Researcher: The target is a RidA family protein from Chloroflexota, possibly a single domain of it.

Target sequence: MAQKKVINPRSLPQLGLPLSPGIRMGNLVFVSGIVARPDPATGQWEPDIRAQVRSCLENIRTILEEGGTSLGHVVSVTSYLKDRRFFDAYNGVYREFFPADPPARTTVQAELMRPEILVEISCIAAVPPQGA

Starting antibody Fv: VH: QVQLQQSGAEVKKPGESLKISCKGSGYSFTRSWIGWVRQMPGKGLEWMGIIYPDSSYTRYSPSFQGQVTISADKSISTAYMQWSSLKASDTAMYYCARYGSKRKRIGGKLIDTVTNIWGQGTMVTVSS VL: DIQMTQSPSTLSASVGDRVTITCRASQSVYEYLAWYQQKPGKAPKLLIYQVTNLASGVPSRFSGSESGTEFTLTISSLQPDDFATYYCQQSFYLGITFGQGTKLEIK

Where is the site?

Modeller: Mostly on the loop from Arg37 to Asp48, flanked by loop residues Pro13 to Gly16, Arg114 and Glu116, and helical Glu58 and Arg61. Target residues go unprefixed; H: and L: mark the antibody's heavy and light chains, each numbered sequentially. All structures and binding outcomes here are computed, not measured.

Researcher: What happens with H:Arg59→Ser, L:Tyr30→Gln and L:Ile96→Leu?

Modeller: The design scores far below the start and has no reliable pose. Originally, H:Arg59 bonds to Gln44 and Glu116, L:Tyr30 lies along Gln14 to Gly16, and L:Ile96 grazes Thr42. Removing a salt bridge and a ring together may be too costly.

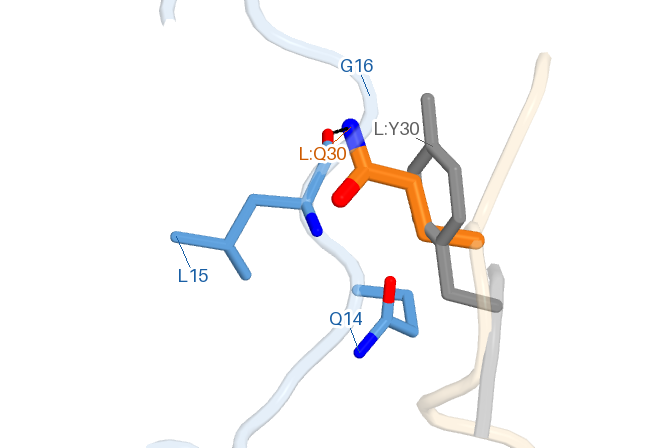
L:Tyr30→Gln beside Gln14, Leu15 and Gly16, with the old side chain gray, the new orange and the target blue. Here and below, any dashes link polar atoms that lie close in one sampled model; some don't hold up in repeat predictions, and the text doesn't count them.

Researcher: And L:Tyr93→Leu, in CDR-L3?

Modeller: Computed binding goes up, making this the running best. Tyrosine rests against Arg114, whereas leucine meets Trp45. Nonpolar contact with that ring plausibly outweighs the hydrogen bond H:Arg59 loses to Gln44.

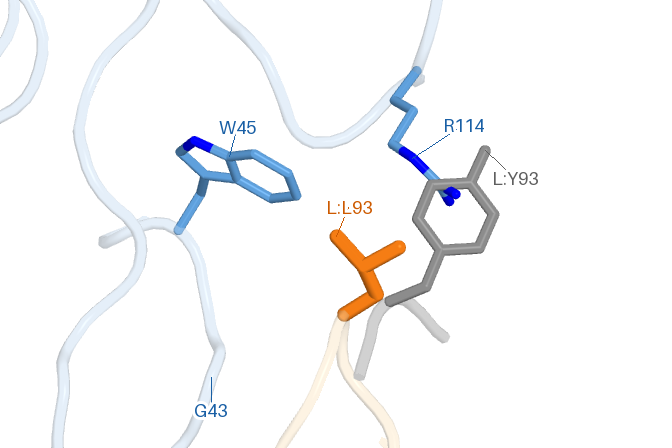
L:Tyr93→Leu with Gly43, Trp45 and Arg114.

Researcher: What about L:Tyr32→Trp, in CDR-L1?

Modeller: It is predicted to be neutral and is not kept. Beyond tyrosine's contact with Pro38, the larger ring reaches Pro13 and Gly43 and hydrogen-bonds to the Gln14 backbone. Neighbours lose packing against Leu15 and Thr42, perhaps cancelling the gain.

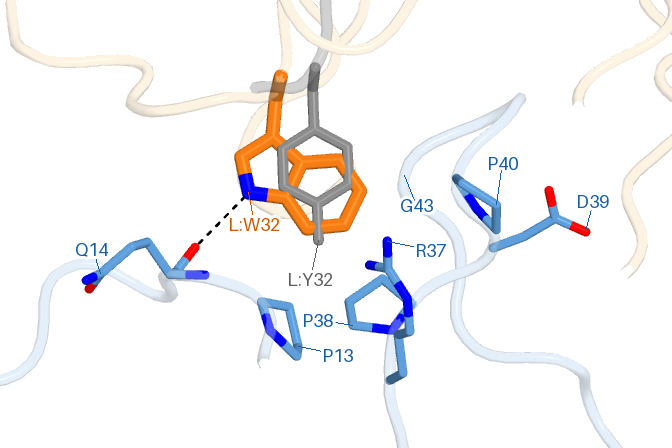
L:Tyr32→Trp with Pro13, Gln14, Pro38 and Gly43.

Researcher: How do H:Ser55→His, L:Tyr30→Thr and L:Phe92→Pro fare?

Modeller: They score far below the running best. Histidine reaches Pro47 and Asp48, and proline's backbone bonds to Gln44. But threonine gives up tyrosine's hold on Gln14 and Leu15, and L:Leu94 leaves Gln44 and Trp45. Those losses probably dominate.

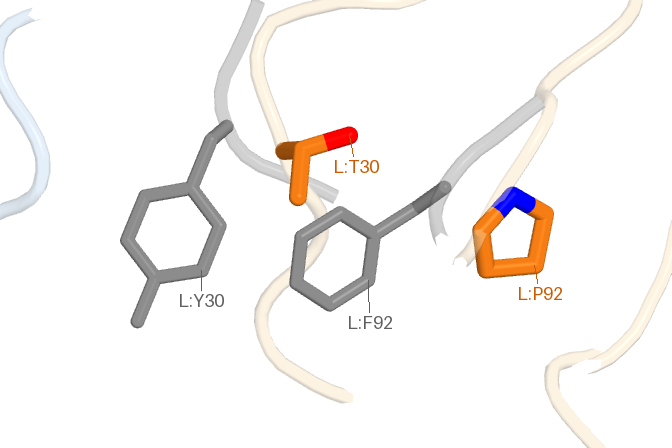
L:Tyr30→Thr and L:Phe92→Pro, with the old binder laid onto the new pose and no target residue close enough to draw.

Researcher: What of H:Tyr57→Lys, H:Arg103→Lys and L:Tyr32→Phe?

Modeller: Computed binding goes down sharply. H:Lys57 still touches Pro47, and phenylalanine adds Leu15 and Pro40. However, H:Lys103 loses arginine's packing with Arg37 and bond to Asn59 while remaining near Arg37's like charge. H:Arg105 also loses bonds to the helix, so a loosened CDR-H3 may contribute.

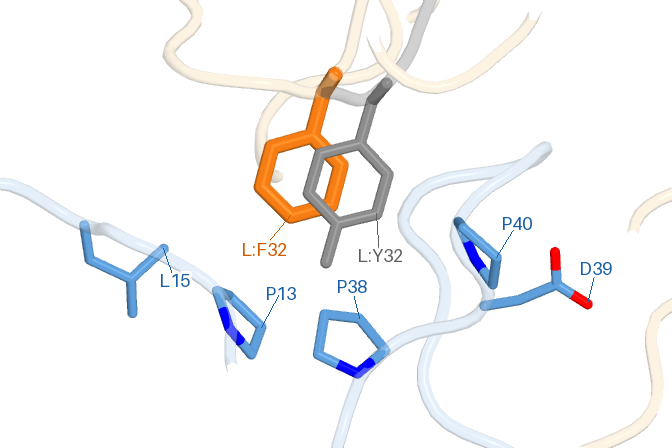
L:Tyr32→Phe with Leu15, Pro38 and Pro40.

Researcher: Does H:Ser101→Thr, in CDR-H3, matter?

Modeller: It is computed to be neutral, so serine stays. Both side chains offer Asp39 a hydroxyl and touch Pro40; the extra methyl seems merely tolerated.

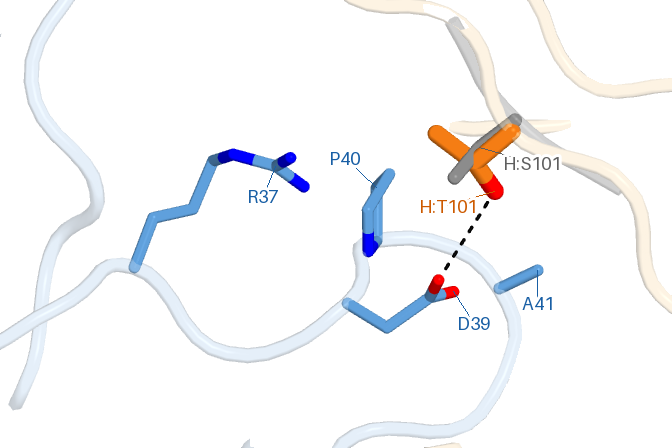
H:Ser101→Thr with Asp39 and Pro40.

Researcher: And H:Val114→Pro, in the same loop?

Modeller: That mutation is predicted to be deleterious. Valine covers Pro40 and Ala41, while proline makes no lasting contact, and H:Tyr99 also leaves Ala41. New backbone bonds nearby apparently cannot replace that nonpolar cover.

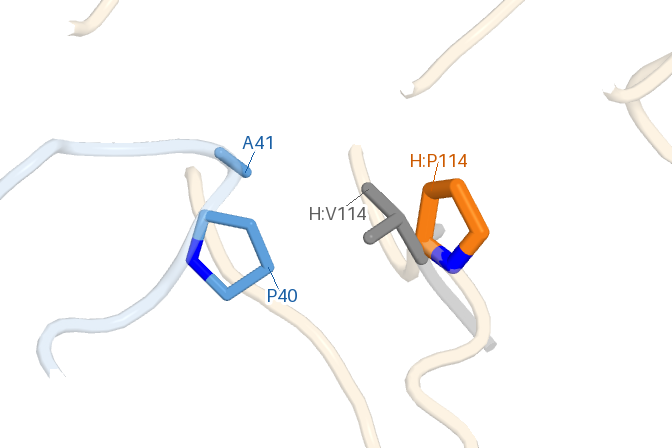
H:Val114→Pro with Pro40 and Ala41.

Researcher: What comes of H:Tyr52→Ile, H:Arg105→Ile and H:Leu110→Gly?

Modeller: The design scores far below the running best, with its placement uncertain. H:Tyr52 normally bonds to Glu46, H:Arg105 pairs with Glu58 and Glu65, and H:Leu110 leans on Glu58. None of the replacement side chains can bond to a carboxylate, a likely cost, though individual effects are unresolved.

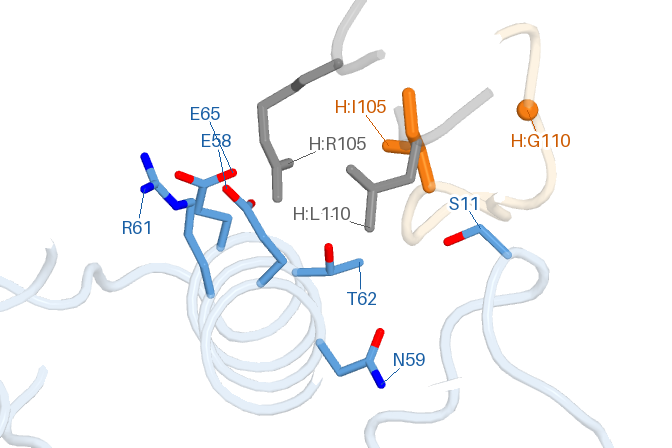
H:Arg105→Ile and H:Leu110→Gly laid onto the earlier pose, with Glu58, Arg61 and Glu65.

Researcher: How about L:Tyr30→Thr, L:Tyr32→Asp and L:Leu93→Tyr?

Modeller: Together they are computed to be strongly unfavorable. L:Tyr93 keeps Trp45 and bonds to Arg114, but threonine again lets go of Gln14 and Leu15, and aspartate abandons Pro38, only brushing Pro40. Small polar groups seem poorly suited to this proline-rich surface.

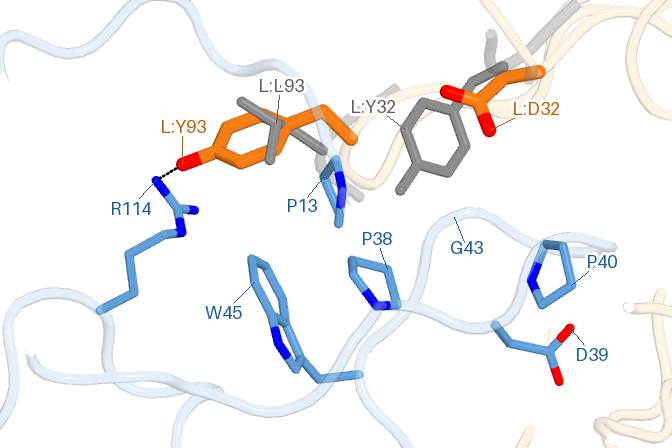
L:Leu93→Tyr and L:Tyr32→Asp with Pro38, Pro40, Trp45 and Arg114.

Researcher: And H:Val114→Tyr, L:Tyr30→Met and L:Glu31→Ile?

Modeller: Computed binding holds level, and the running best stands. Tyrosine preserves valine's contacts and bonds to the Pro40 backbone. Methionine retains Gln14 and Leu15 without the backbone bond, while isoleucine drops glutamate's faint contacts. Both packing positions appear to accept other bulky residues, although gains could mask losses.

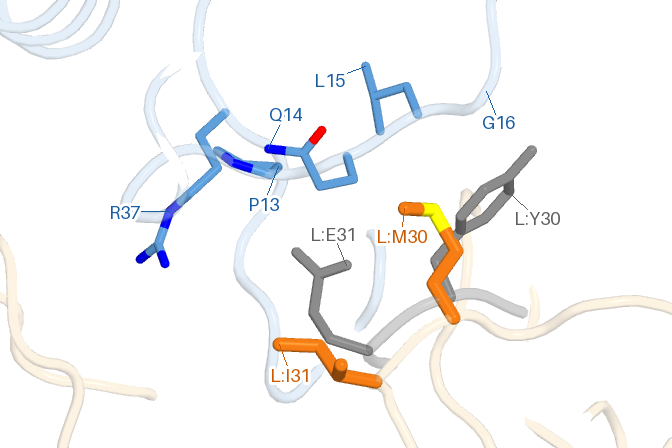
L:Tyr30→Met and L:Glu31→Ile with Pro13, Gln14 and Leu15.

Researcher: What do H:Arg103→Lys, L:Tyr30→Phe and L:Leu93→Tyr do?

Modeller: They are predicted to be strongly deleterious. Phenylalanine keeps its packing but lacks the hydroxyl for Leu15's backbone, and L:Tyr93 still meets Trp45. Lysine again loses Arg37 packing and the Asn59 bond, as H:Arg105 sheds helix bonds. That recurrence casts suspicion on lysine without isolating it.

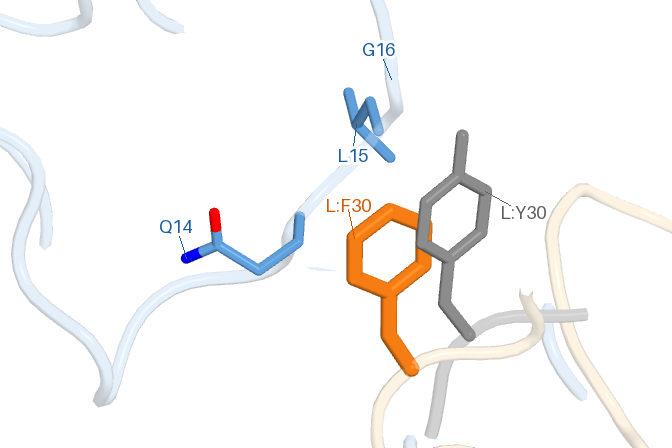
L:Tyr30→Phe with Gln14, Leu15 and Gly16.

Researcher: What about L:Tyr32→Trp with L:Ser91→Asn and L:Leu94→Gly?

Modeller: This design scores above the running best and replaces it. Tryptophan makes its earlier contacts, while asparagine keeps serine's Thr42 contact, adds Gly43 and bonds to the Ala41 backbone. Glycine surrenders leucine's packing but retains backbone bonds to Gly43 and Gln44. Since tryptophan alone is neutral, the gain presumably needs at least one CDR-L3 mutation.

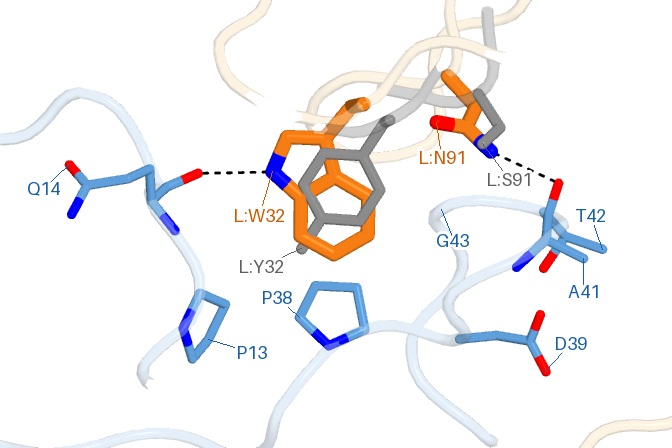
L:Tyr32→Trp and L:Ser91→Asn with Pro13, Gln14, Ala41, Thr42 and Gly43.

Researcher: And H:Ile50→Ser, in CDR-H2?

Modeller: Computed binding goes down. Isoleucine sits against Thr42 and Gln44; serine only skims Gln44, and L:Gly94 loses its bond to that residue. Nonpolar bulk here probably helps seat the target loop.

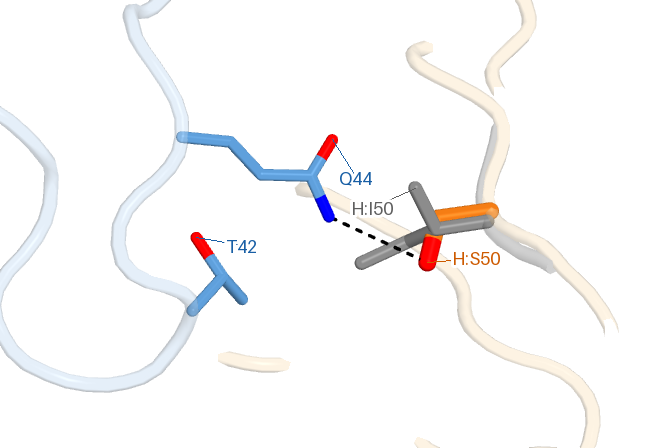
H:Ile50→Ser with Thr42 and Gln44.

Researcher: How does L:Gly94→Gln do?

Modeller: It is computed to be unfavorable. Glutamine bonds to Gln44 and reaches Trp45 and Glu116, but the backbone bonds to Gly43 and Gln44 disappear, as does that from L:Leu93 to Arg114. Leucine and glycine both keep the Gly43 and Gln44 bonds, suggesting that backbone alignment matters more than added packing.

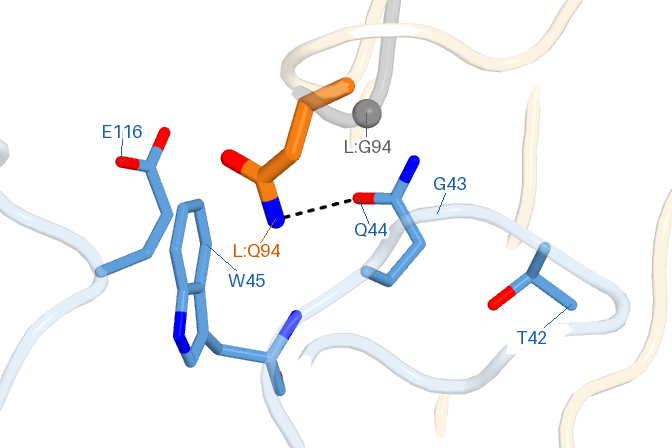
L:Gly94→Gln with Gly43, Gln44, Trp45 and Glu116.

Researcher: What about H:Trp33→Glu, in CDR-H1?

Modeller: It scores far below the running best, and no dependable pose emerges. Tryptophan spans Thr42, Gln44 and Pro47. Glutamate likely removes that platform while bringing negative charge to an already acidic loop.

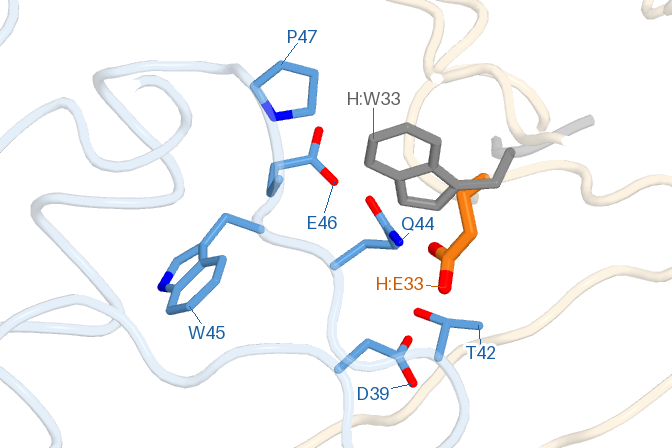
H:Trp33→Glu with Thr42, Gln44, Glu46 and Pro47.

Researcher: And H:Gly100→Lys, H:Ser101→Thr and L:Glu31→Asn?

Modeller: The combination is predicted to be beneficial and becomes the running best. The contacts don't explain why: neither glycine nor lysine steadily touches the target, threonine repeats serine's interactions, and asparagine loses glutamate's bond to the Gln14 backbone. Added net positive charge might suit the acidic loop, but that is conjecture.

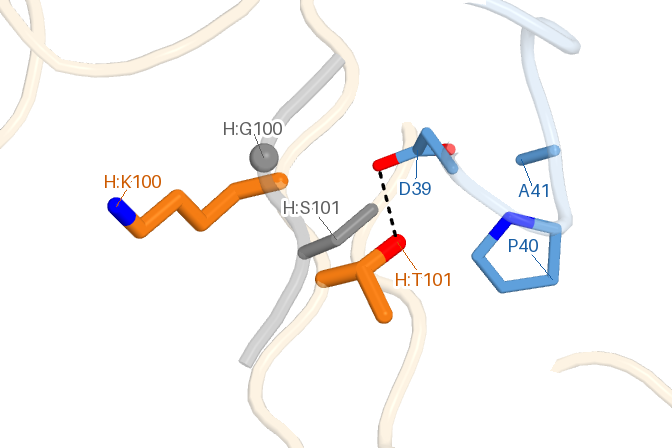
H:Ser101→Thr and H:Gly100→Lys with Asp39, Pro40 and Ala41.

Researcher: How do H:Trp33→Thr, H:Tyr57→His and H:Tyr99→His compare?

Modeller: Computed binding goes down steeply. Threonine keeps only Pro47, H:His57 moves from Pro47 to Pro115 and Glu116, and H:His99 keeps Thr42 but loses Ala41. H:Tyr52 also parts from Glu46. The smaller side chains seem unable to cradle the central loop.

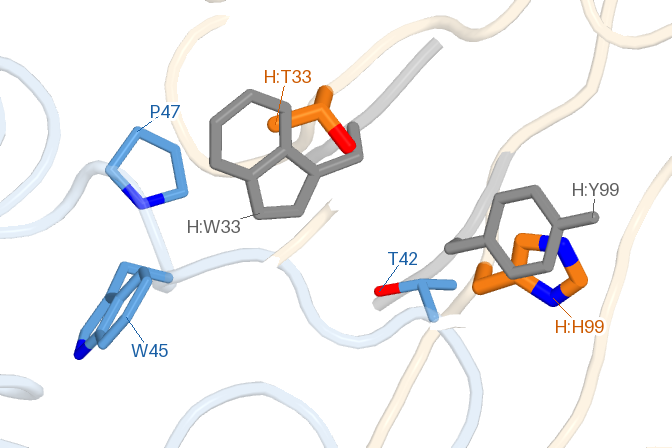
H:Trp33→Thr and H:Tyr99→His with Thr42, Trp45 and Pro47, the old binder laid onto the new pose.

Researcher: Which design is best overall?

Modeller: The one combining H:Gly100→Lys, H:Ser101→Thr, L:Glu31→Asn, L:Tyr32→Trp, L:Ser91→Asn, L:Tyr93→Leu and L:Leu94→Gly. It scores far above the start, with a confidently predicted interface.

Its sequence: VH: QVQLQQSGAEVKKPGESLKISCKGSGYSFTRSWIGWVRQMPGKGLEWMGIIYPDSSYTRYSPSFQGQVTISADKSISTAYMQWSSLKASDTAMYYCARYKTKRKRIGGKLIDTVTNIWGQGTMVTVSS VL: DIQMTQSPSTLSASVGDRVTITCRASQSVYNWLAWYQQKPGKAPKLLIYQVTNLASGVPSRFSGSESGTEFTLTISSLQPDDFATYYCQQNFLGGITFGQGTKLEIK

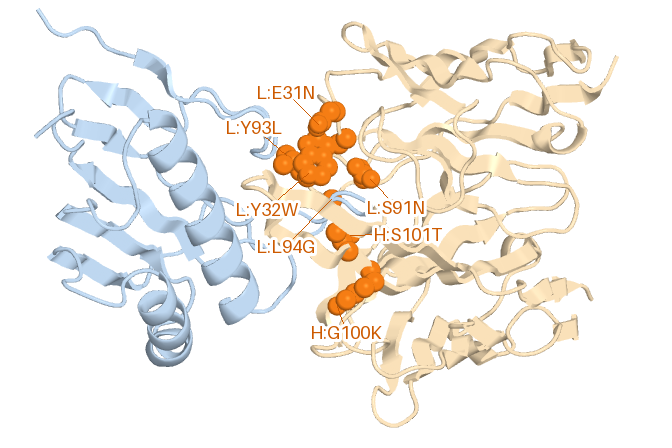
The whole final complex, target pale blue and binder pale orange, with side chains that differ from the start as orange spheres.

Researcher: So what does this target want from a binder?

Modeller: The predictions favor aromatic and nonpolar cover over Pro40 to Pro47, supplied by H:Trp33, H:Ile50, H:Tyr52, H:Tyr99 and H:Val114, with L:Leu93 against Trp45. They also favor CDR-L3 hydrogen bonds to the loop's backbone, through L:Asn91 and L:Gly94, and a small hydroxyl-bearing residue at H:101 for Asp39.

With less certainty, because those mutations come in groups, they favor bulky residues at L:30 and L:32, arginine at H:103, and positive partners for Glu116 and Glu58 at H:59 and H:105. They disfavor small or acidic replacements for the central packing residues, proline at H:114, and extra side-chain contacts that cost CDR-L3 its backbone bonds.